# A nanobody against UreE: reading the interface

How can one binder cover exposed hydrophobic side chains while satisfying the charges, amides and backbone groups between them? That is the problem posed by this site on the urease accessory protein UreE from Prochlorococcus marinus. Every structure and outcome here is a computed prediction, not a laboratory measurement.

Target sequence: MRMNKQIVVTDWIKEKPKLGSFLKLTLSSDERRILRGKRLTDCDQEIILQLPREGKLNDGDILSTNKSNFYVEIVAKKENLIEISSNSKIELIKTAYHLGNRHVELEIEEGILLTKSDYVIKNMLLNFKVNIKNTKKKFFPERGAHSHE

Starting nanobody: EVKLVESGGGLVQPGGSLRLSCAASGFSFRILGNAWYRQTPGKQRDLVADINFEGEANYGDSVKGRFTISRDNTKNTVYLQMNSLKPEDTAVYYCTAIAVDLEDTTDVDESWGQGTQVTVSS

Predicted complex (target, then binder):
């Protein structure tokens, strides 16, 4: 595959340029952790990610390409989530602990937990003293211990 | 492969106007973006204006309000309307295109024209 004839994404740019063409790439939370390989942008243009292996893609990131004045903008995908809440702070903390033990990714906000919608997780949550509801929003899971593996 | 041909340059008095054209030709392609650059002798090329595939245009600070980039997608031609020209606008103007091959959408080319001279004499 000849890289000079493709759009190859190589680096982050600290500031969004005033000029340039931007391809939007909407990615789920899982997809934002994968820094190499083929992707389809929102306008169905194929691009190749060749970013350094260390890091992750964040909502609003601007990426440079091998084409002059041509960039990729990362957009966090709205995902189907379970919102978990409780009138008891201790029950919510216990719930977060148990979900963490099962390696469930959580976004933690004041008074609520968010996780990807999963029927196994929903069924498990029936055993806890929490309220759950479905929601669709951008997902920003807590970063665990550094993945040094 | 996409080939670009600029036209419309020339000699103009300060305060005058010129319209640059850049015609793209080739087989089975779609334009993802166009830009105009300019270069004065001994200096690096400066990005003057760009327009994306959706038609959104951006301009460098020194030309904003005086220059307008536009595109006719049916003719695959991009234009730079230059008004209120100043001696500092004197340069060789280059058009560029980022184009995808519709027969192989992994194949994206960056093409440059050979340039057209714009001279604004005081």
């Amino acid at each position: 595959m000849r890289m000079n004839k493709q759009i190859v994404v190589t680096d982050w740019i600290k500031e969004k340029p005033k000029l340039g063409s931007f391809l939007k790439l909407t990615l789920s939370s899982d997809e934002r952790r994968i820094l190499r390989g083929k992707r389809l942008t929102d306008c169905d243009q194929e691009i190749i990610l060749q970013l350094p292996r260390e890091g992750k893609l964040n909502d609003g990131d601007i990426l440079s390409t091998n084409k002059s004045n041509f960039y990729v903008e990362i957009v966090a995908k709205k995902e189907n989530l379970i919102e978990i809440s409780s009138n008891s702070k201790i029950e919510l903390i216990k719930t977060a602990y148990h979900l963490g033990n099962r390696h469930v990714e959580l976004e933690i906000e004041e008074g609520i937990l968010l996780t990807k919608s999963d029927y196994v997780i929903k069924n498990m949550l029936l055993n806890f003293k929490v309220n759950i509801k479905n929601t669709k929003k951008k997902f920003f899971p807590e970063r665990g211990a550094h993945s040094h593996e | 492969e996409v080939k670009l041909v600029e036209s419309g340059g020339g000699l103009v008095q300060p305060g005058g106007s010129l319209r640059l054209s850049c015609a793209a030709s080739g087989f089975s392609f779609r334009i993802l973006g166009n830009a105009w650059y300019r270069q004065t002798p001994g200096k690096q090329r400066d990005l003057v204006a760009d327009i994306n595939f959706e038609g959104e245009a951006n301009y460098g600070d020194s030309v904003k309000g005086r220059f307008t980039i536009s595109r006719d997608n049916t003719k695959n031609t991009v234009y730079l309307q230059m008004n209120s020209l100043k001696p500092e606008d004197t340069a060789v103007y280059y058009c560029t295109a980022i184009a995808v091959d519709l027969e192989d959408t992994t194949d994206v080319d960056e093409s440059w024209g050979q340039g057209t001279q714009v001279t604004v004499s005081s």

Numbering is sequential along each chain and follows no antibody scheme. At the start, the binder's CDR1 meets target Gln45 and Phe70, its CDR2 lies along target Leu19 to Ser21, and its CDR3 reaches target Lys5, Glu46 and Ser68. Each variant is built on the best design so far and compared with it.

## Around the target's Leu19 and Asn69 loops

What does N52Y do to the binder's affinity?

Result: It sharply lowers predicted affinity. Binder Asn52 rests against target Ser21, but with tyrosine the binder cannot be placed reliably. The ring may be too large for this spot, and asparagine stays.

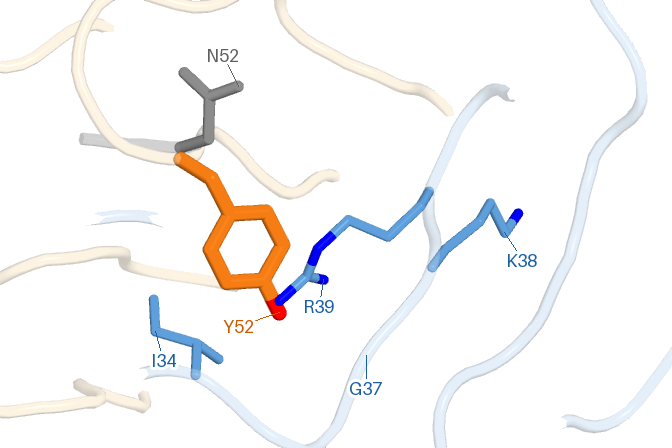
N52Y, with the old binder overlaid on the new pose, shows the old side chain in gray, the new in orange, and target Ile34, Gly37, Lys38 and Arg39 in blue. Throughout, dashed lines are the polar contacts of just the one model drawn; some don't hold up in repeat predictions, and the text doesn't count them.

Is there reason to worry that A35N harms binding?

Result: No, predicted binding is about the same. Binder Ala35 only grazes target Asn69, while asparagine hydrogen-bonds to it. Other polar contacts appear, but the salt bridge from binder Asp61 to target Lys18 disappears, perhaps offsetting them. Alanine stays.

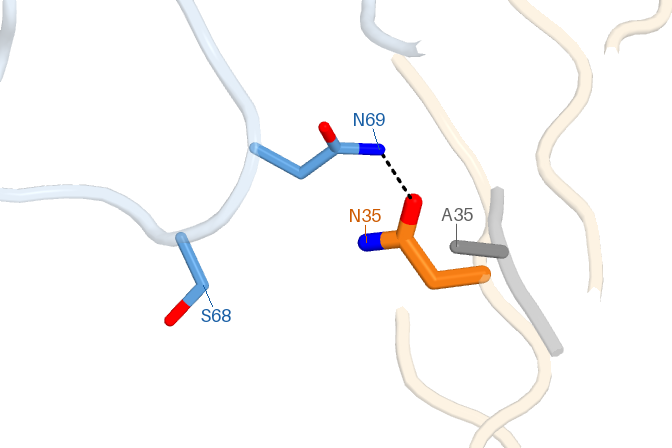
A35N is shown with target Ser68 and Asn69.

How does the N58K variant compare with the best design so far?

Result: It is predicted to bind better and is carried forward. Binder Asn58 lies against target Leu19. Lysine keeps that contact and adds a hydrogen bond to the backbone of target Gly20, a plausible source of the gain. Nearby, binder Tyr37 gains a hydrogen bond to target Asn69, while binder Asp50 and Asn52 lose some packing.

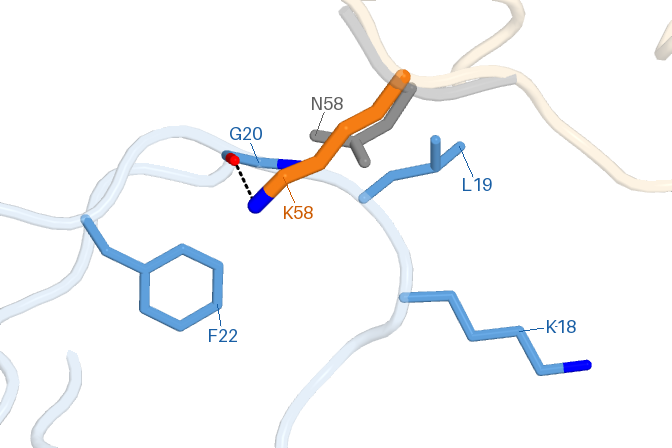
N58K is shown with target Lys18, Leu19, Gly20 and Phe22.

What effect does Y59I have on affinity?

Result: It raises predicted affinity and is kept. Tyrosine and isoleucine at this CDR2 position both merely brush target Leu19, so the contacts do not explain the improvement.

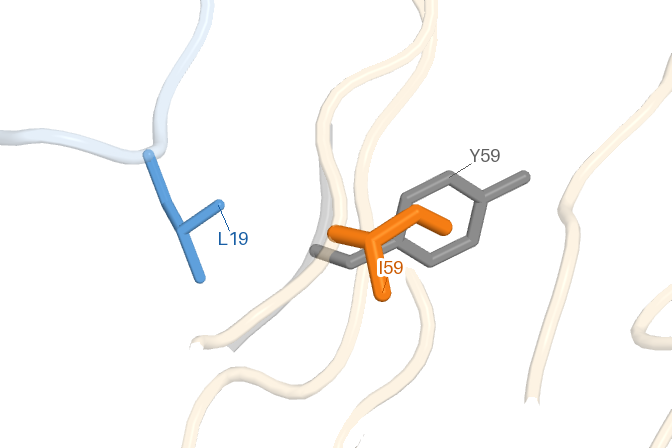
Y59I is shown with target Leu19.

## CDR3 beside the target's Glu46 strand

Should we fear that T106I weakens binding?

Result: No, it is expected to strengthen binding slightly, and it is kept. Binder Thr106 makes only glancing contact with target Lys5, Gln6 and Glu46. Isoleucine settles against Gln6 and Glu46, probably using the carbon portions of these polar residues. Binder Val100 also gains contact with target Gln45, while binder Asp107 loses its packing against target Lys5.

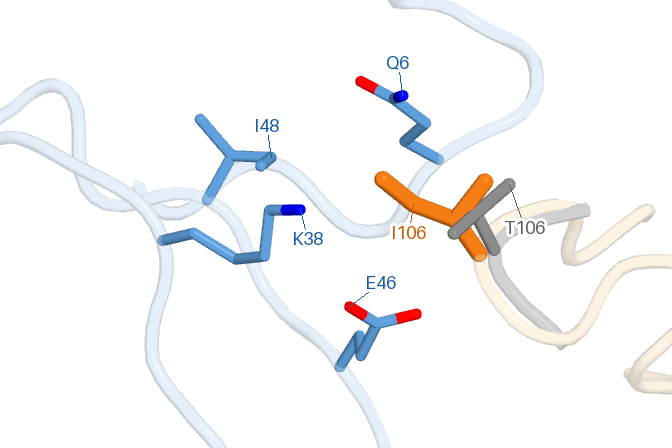
T106I is shown with target Gln6, Lys38, Glu46 and Ile48.

## The contacts at target Gly20 and Phe70

How does K58V measure up against the best design so far?

Result: It falls far short in predicted affinity, so lysine stays. Valine still touches target Leu19, but its side chain cannot hydrogen-bond to target Gly20. Binder Phe53 also loses contact with target Cys43. New contacts elsewhere apparently do not compensate.

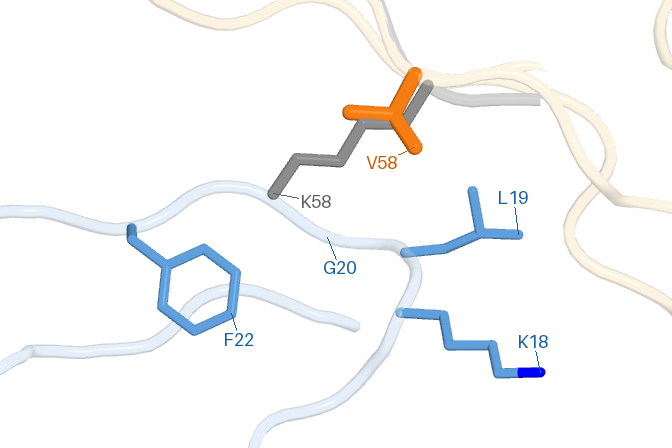
K58V is shown with target Lys18, Leu19, Gly20 and Phe22.

What happens to affinity with L32E?

Result: Predicted affinity drops steeply, and leucine stays. Binder Leu32 sits against target Gln45 and Phe70, whereas the glutamate variant has no dependable modelled position. Burying a negative charge beside the phenyl ring would be costly, which may explain the loss.

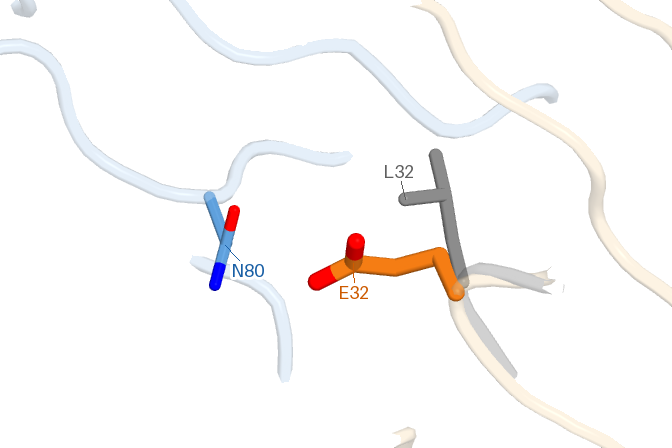
L32E is shown with target Asn80, with the old binder overlaid on the new pose.

## Across CDR2 and CDR3

Are K58R and D109Y together a cause for concern?

Result: Yes, binding is predicted to worsen, and neither is kept. Binder Arg58 retains contact with target Leu19 but lacks lysine's bond to Gly20. Binder Tyr109 leans on target Lys5, which aspartate only skimmed. Among other shifts, binder Leu32 and Val100 lose their packing with target Gln45. Either substitution, or both, could be responsible.

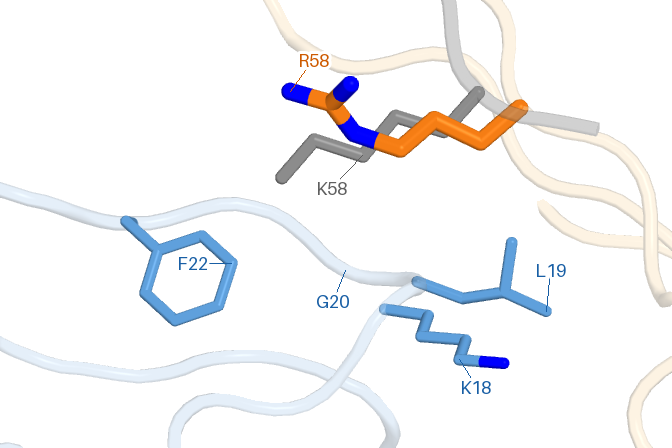
K58R is shown with target Lys18, Leu19, Gly20 and Phe22.

How does a variant with F53H and K58N compare with the best design so far?

Result: It matches closely in predicted affinity and is not adopted. Binder Phe53 contacts target Leu23 and Cys43, while histidine keeps only Cys43. Binder Asn58 touches target Leu19 and, unlike in the starting design, hydrogen-bonds to Gly20. This suggests that the bond matters more than lysine's charge, though the paired change leaves room for doubt.

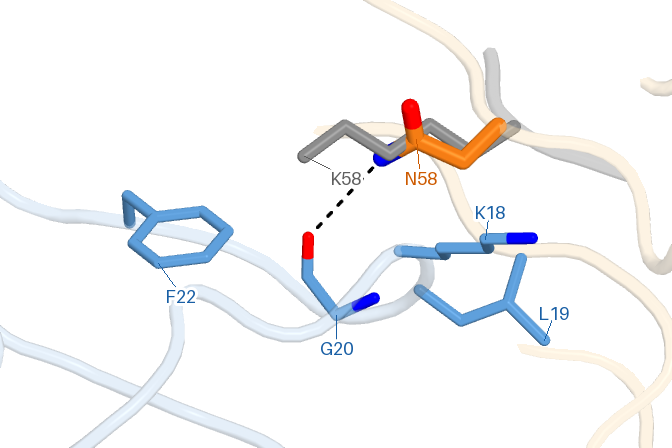
K58N is shown with target Lys18, Leu19, Gly20 and Phe22.

What does D109T do to affinity?

Result: It lowers predicted affinity slightly, so aspartate stays. Both side chains scarcely reach target Lys5 and Lys67. Removing a negative charge near these lysines may cost some attraction. Packing is also lost between binder Phe53 and target Cys43, and between binder Val100 and target Gln45.

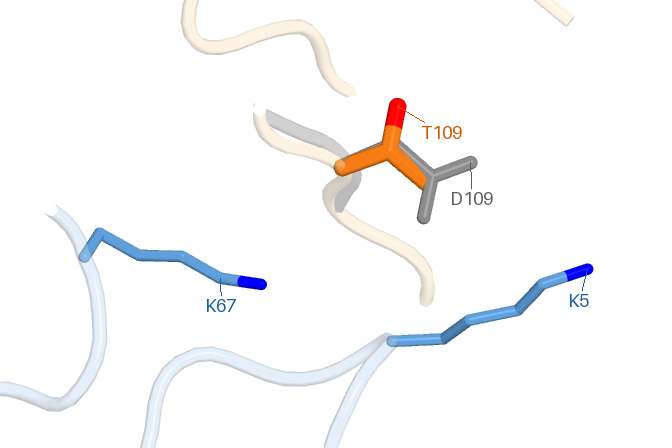
D109T is shown with target Lys5 and Lys67.

Should we worry that K58I damages binding?

Result: Yes, binding is predicted to be far worse, and lysine stays. Isoleucine preserves the contact with target Leu19 but gives up the hydrogen bond to Gly20, and binder Asp50 loses its own bond to that backbone. As with valine, a branched hydrocarbon seems unable to serve this partly polar spot.

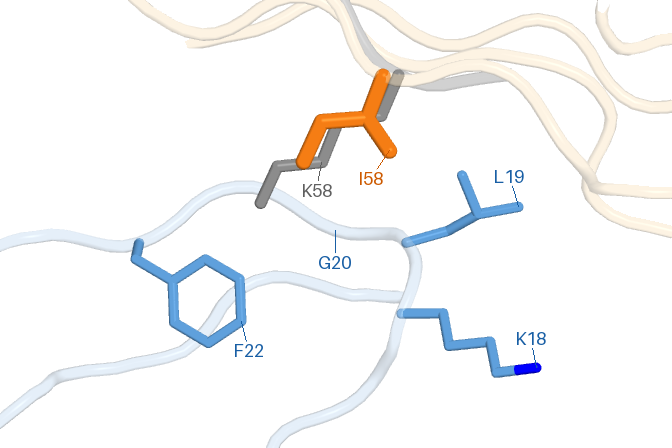
K58I is shown with target Lys18, Leu19, Gly20 and Phe22.

Where does the pairing of F53H and I106L stand against the best design so far?

Result: It is about level in predicted affinity, and neither substitution is kept. Binder His53 has only faint contact with target Leu23 and Cys43, where phenylalanine fits closely. Binder Leu106 keeps isoleucine's contact with target Glu46 and adds a backbone hydrogen bond to it, but no longer presses against Gln6. These changes may be minor or may balance out.

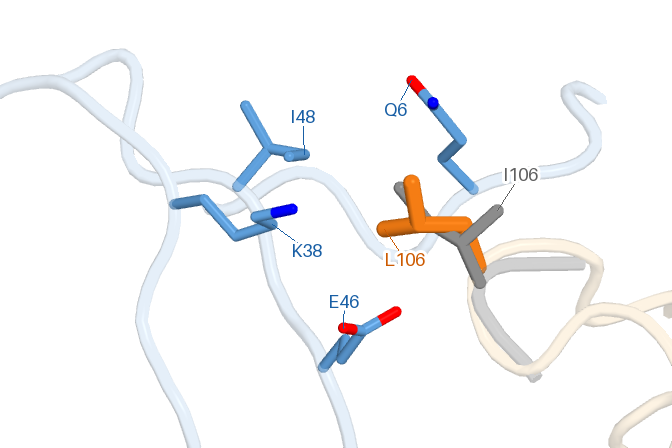
I106L is shown with target Gln6, Lys38, Glu46 and Ile48.

## The CDR1 and CDR2 face

How does L32Y affect affinity?

Result: It greatly reduces predicted affinity, so leucine stays. Tyrosine keeps leucine's contacts with target Gln45 and Phe70 and even hydrogen-bonds to Gln45. However, binder Phe53, Val100 and Ile106 lose packing with target Cys43, Gln45 and Gln6, respectively. The larger ring may unsettle the wider interface, so an extra hydrogen bond need not mean a better design.

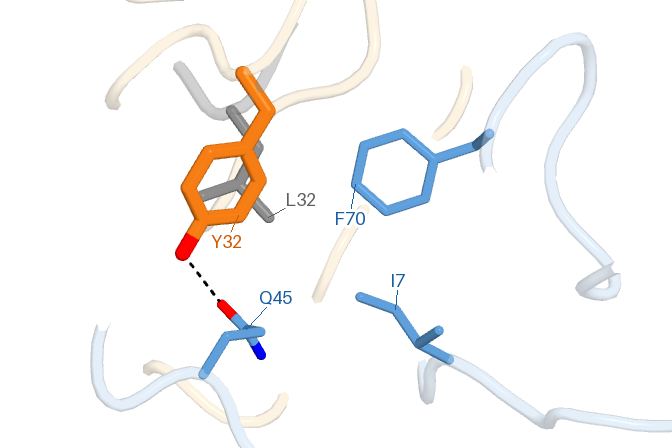
L32Y is shown with target Ile7, Gln45 and Phe70.

Is F53H on its own a threat to binding?

Result: No, it seems to leave predicted binding alone, and phenylalanine is retained. Histidine loosens the contacts with target Leu23 and Cys43, and binder Val100 slips from target Gln45. Together with the two paired variants, this suggests that snug packing at binder position 53 contributes little.

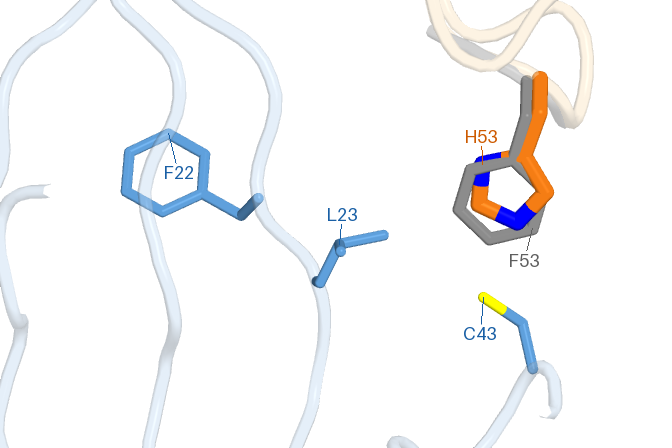
F53H is shown with target Phe22, Leu23 and Cys43.

How does the variant carrying G33S and K58H compare with the best design so far?

Result: It outperforms that design in predicted affinity, and both substitutions are kept. Binder Gly33 hardly meets target Ser21, whereas serine rests against target Phe70. Binder His58 preserves both the Leu19 contact and the Gly20 hydrogen bond on the target. Serine may fill a gap, or histidine may fit the loop better, but no variant separates their effects.

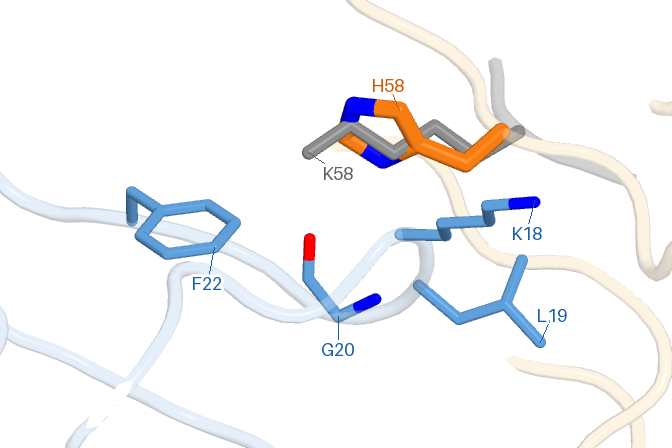
K58H is shown with target Lys18, Leu19, Gly20 and Phe22.

## The whole interface

The best design overall carries G33S, N58H, Y59I and T106I relative to the start. It is predicted to bind far better than the starting nanobody, with moderate confidence in the modelled interface.

Final nanobody: EVKLVESGGGLVQPGGSLRLSCAASGFSFRILSNAWYRQTPGKQRDLVADINFEGEAHIGDSVKGRFTISRDNTKNTVYLQMNSLKPEDTAVYYCTAIAVDLEDTIDVDESWGQGTQVTVSS

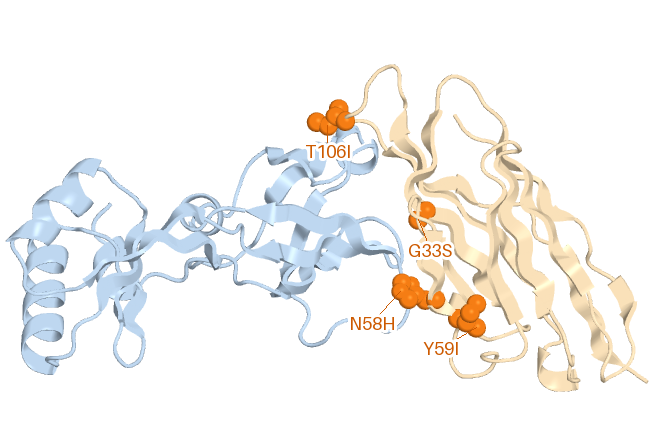
The final complex is shown with the target in pale blue, the binder in pale orange, and the side chains that differ from the start as orange spheres.

The predictions favor a side chain at binder position 58 that both covers target Leu19 and hydrogen-bonds to the Gly20 backbone. Histidine and lysine do so, and asparagine does in one setting. Around it, binder Asp50 also bonds to target Gly20, Leu47 lies against target Leu19, Tyr37 bonds to target Asn69, and Asp61 pairs with target Lys18. Isoleucine is favored over tyrosine at position 59 for no evident reason, while position 53 accepts phenylalanine or histidine.

At target Phe70, the favored arrangement is a medium-sized hydrophobic residue, binder Leu32, supported by Ile98 and Ser33. In CDR3, isoleucine has a slight edge over threonine at position 106, and leucine appears tolerated. Binder Thr105 and Val108 supply backbone hydrogen bonds, Glu110 bonds to target Ser68, and the acidic Asp104, Asp107 and Asp109 face target Arg2 and Lys5.

The predictions argue most strongly against tyrosine at binder position 52, glutamate or tyrosine at 32, and valine or isoleucine at 58. They also disfavor Arg58 combined with Tyr109 and, mildly, threonine at 109.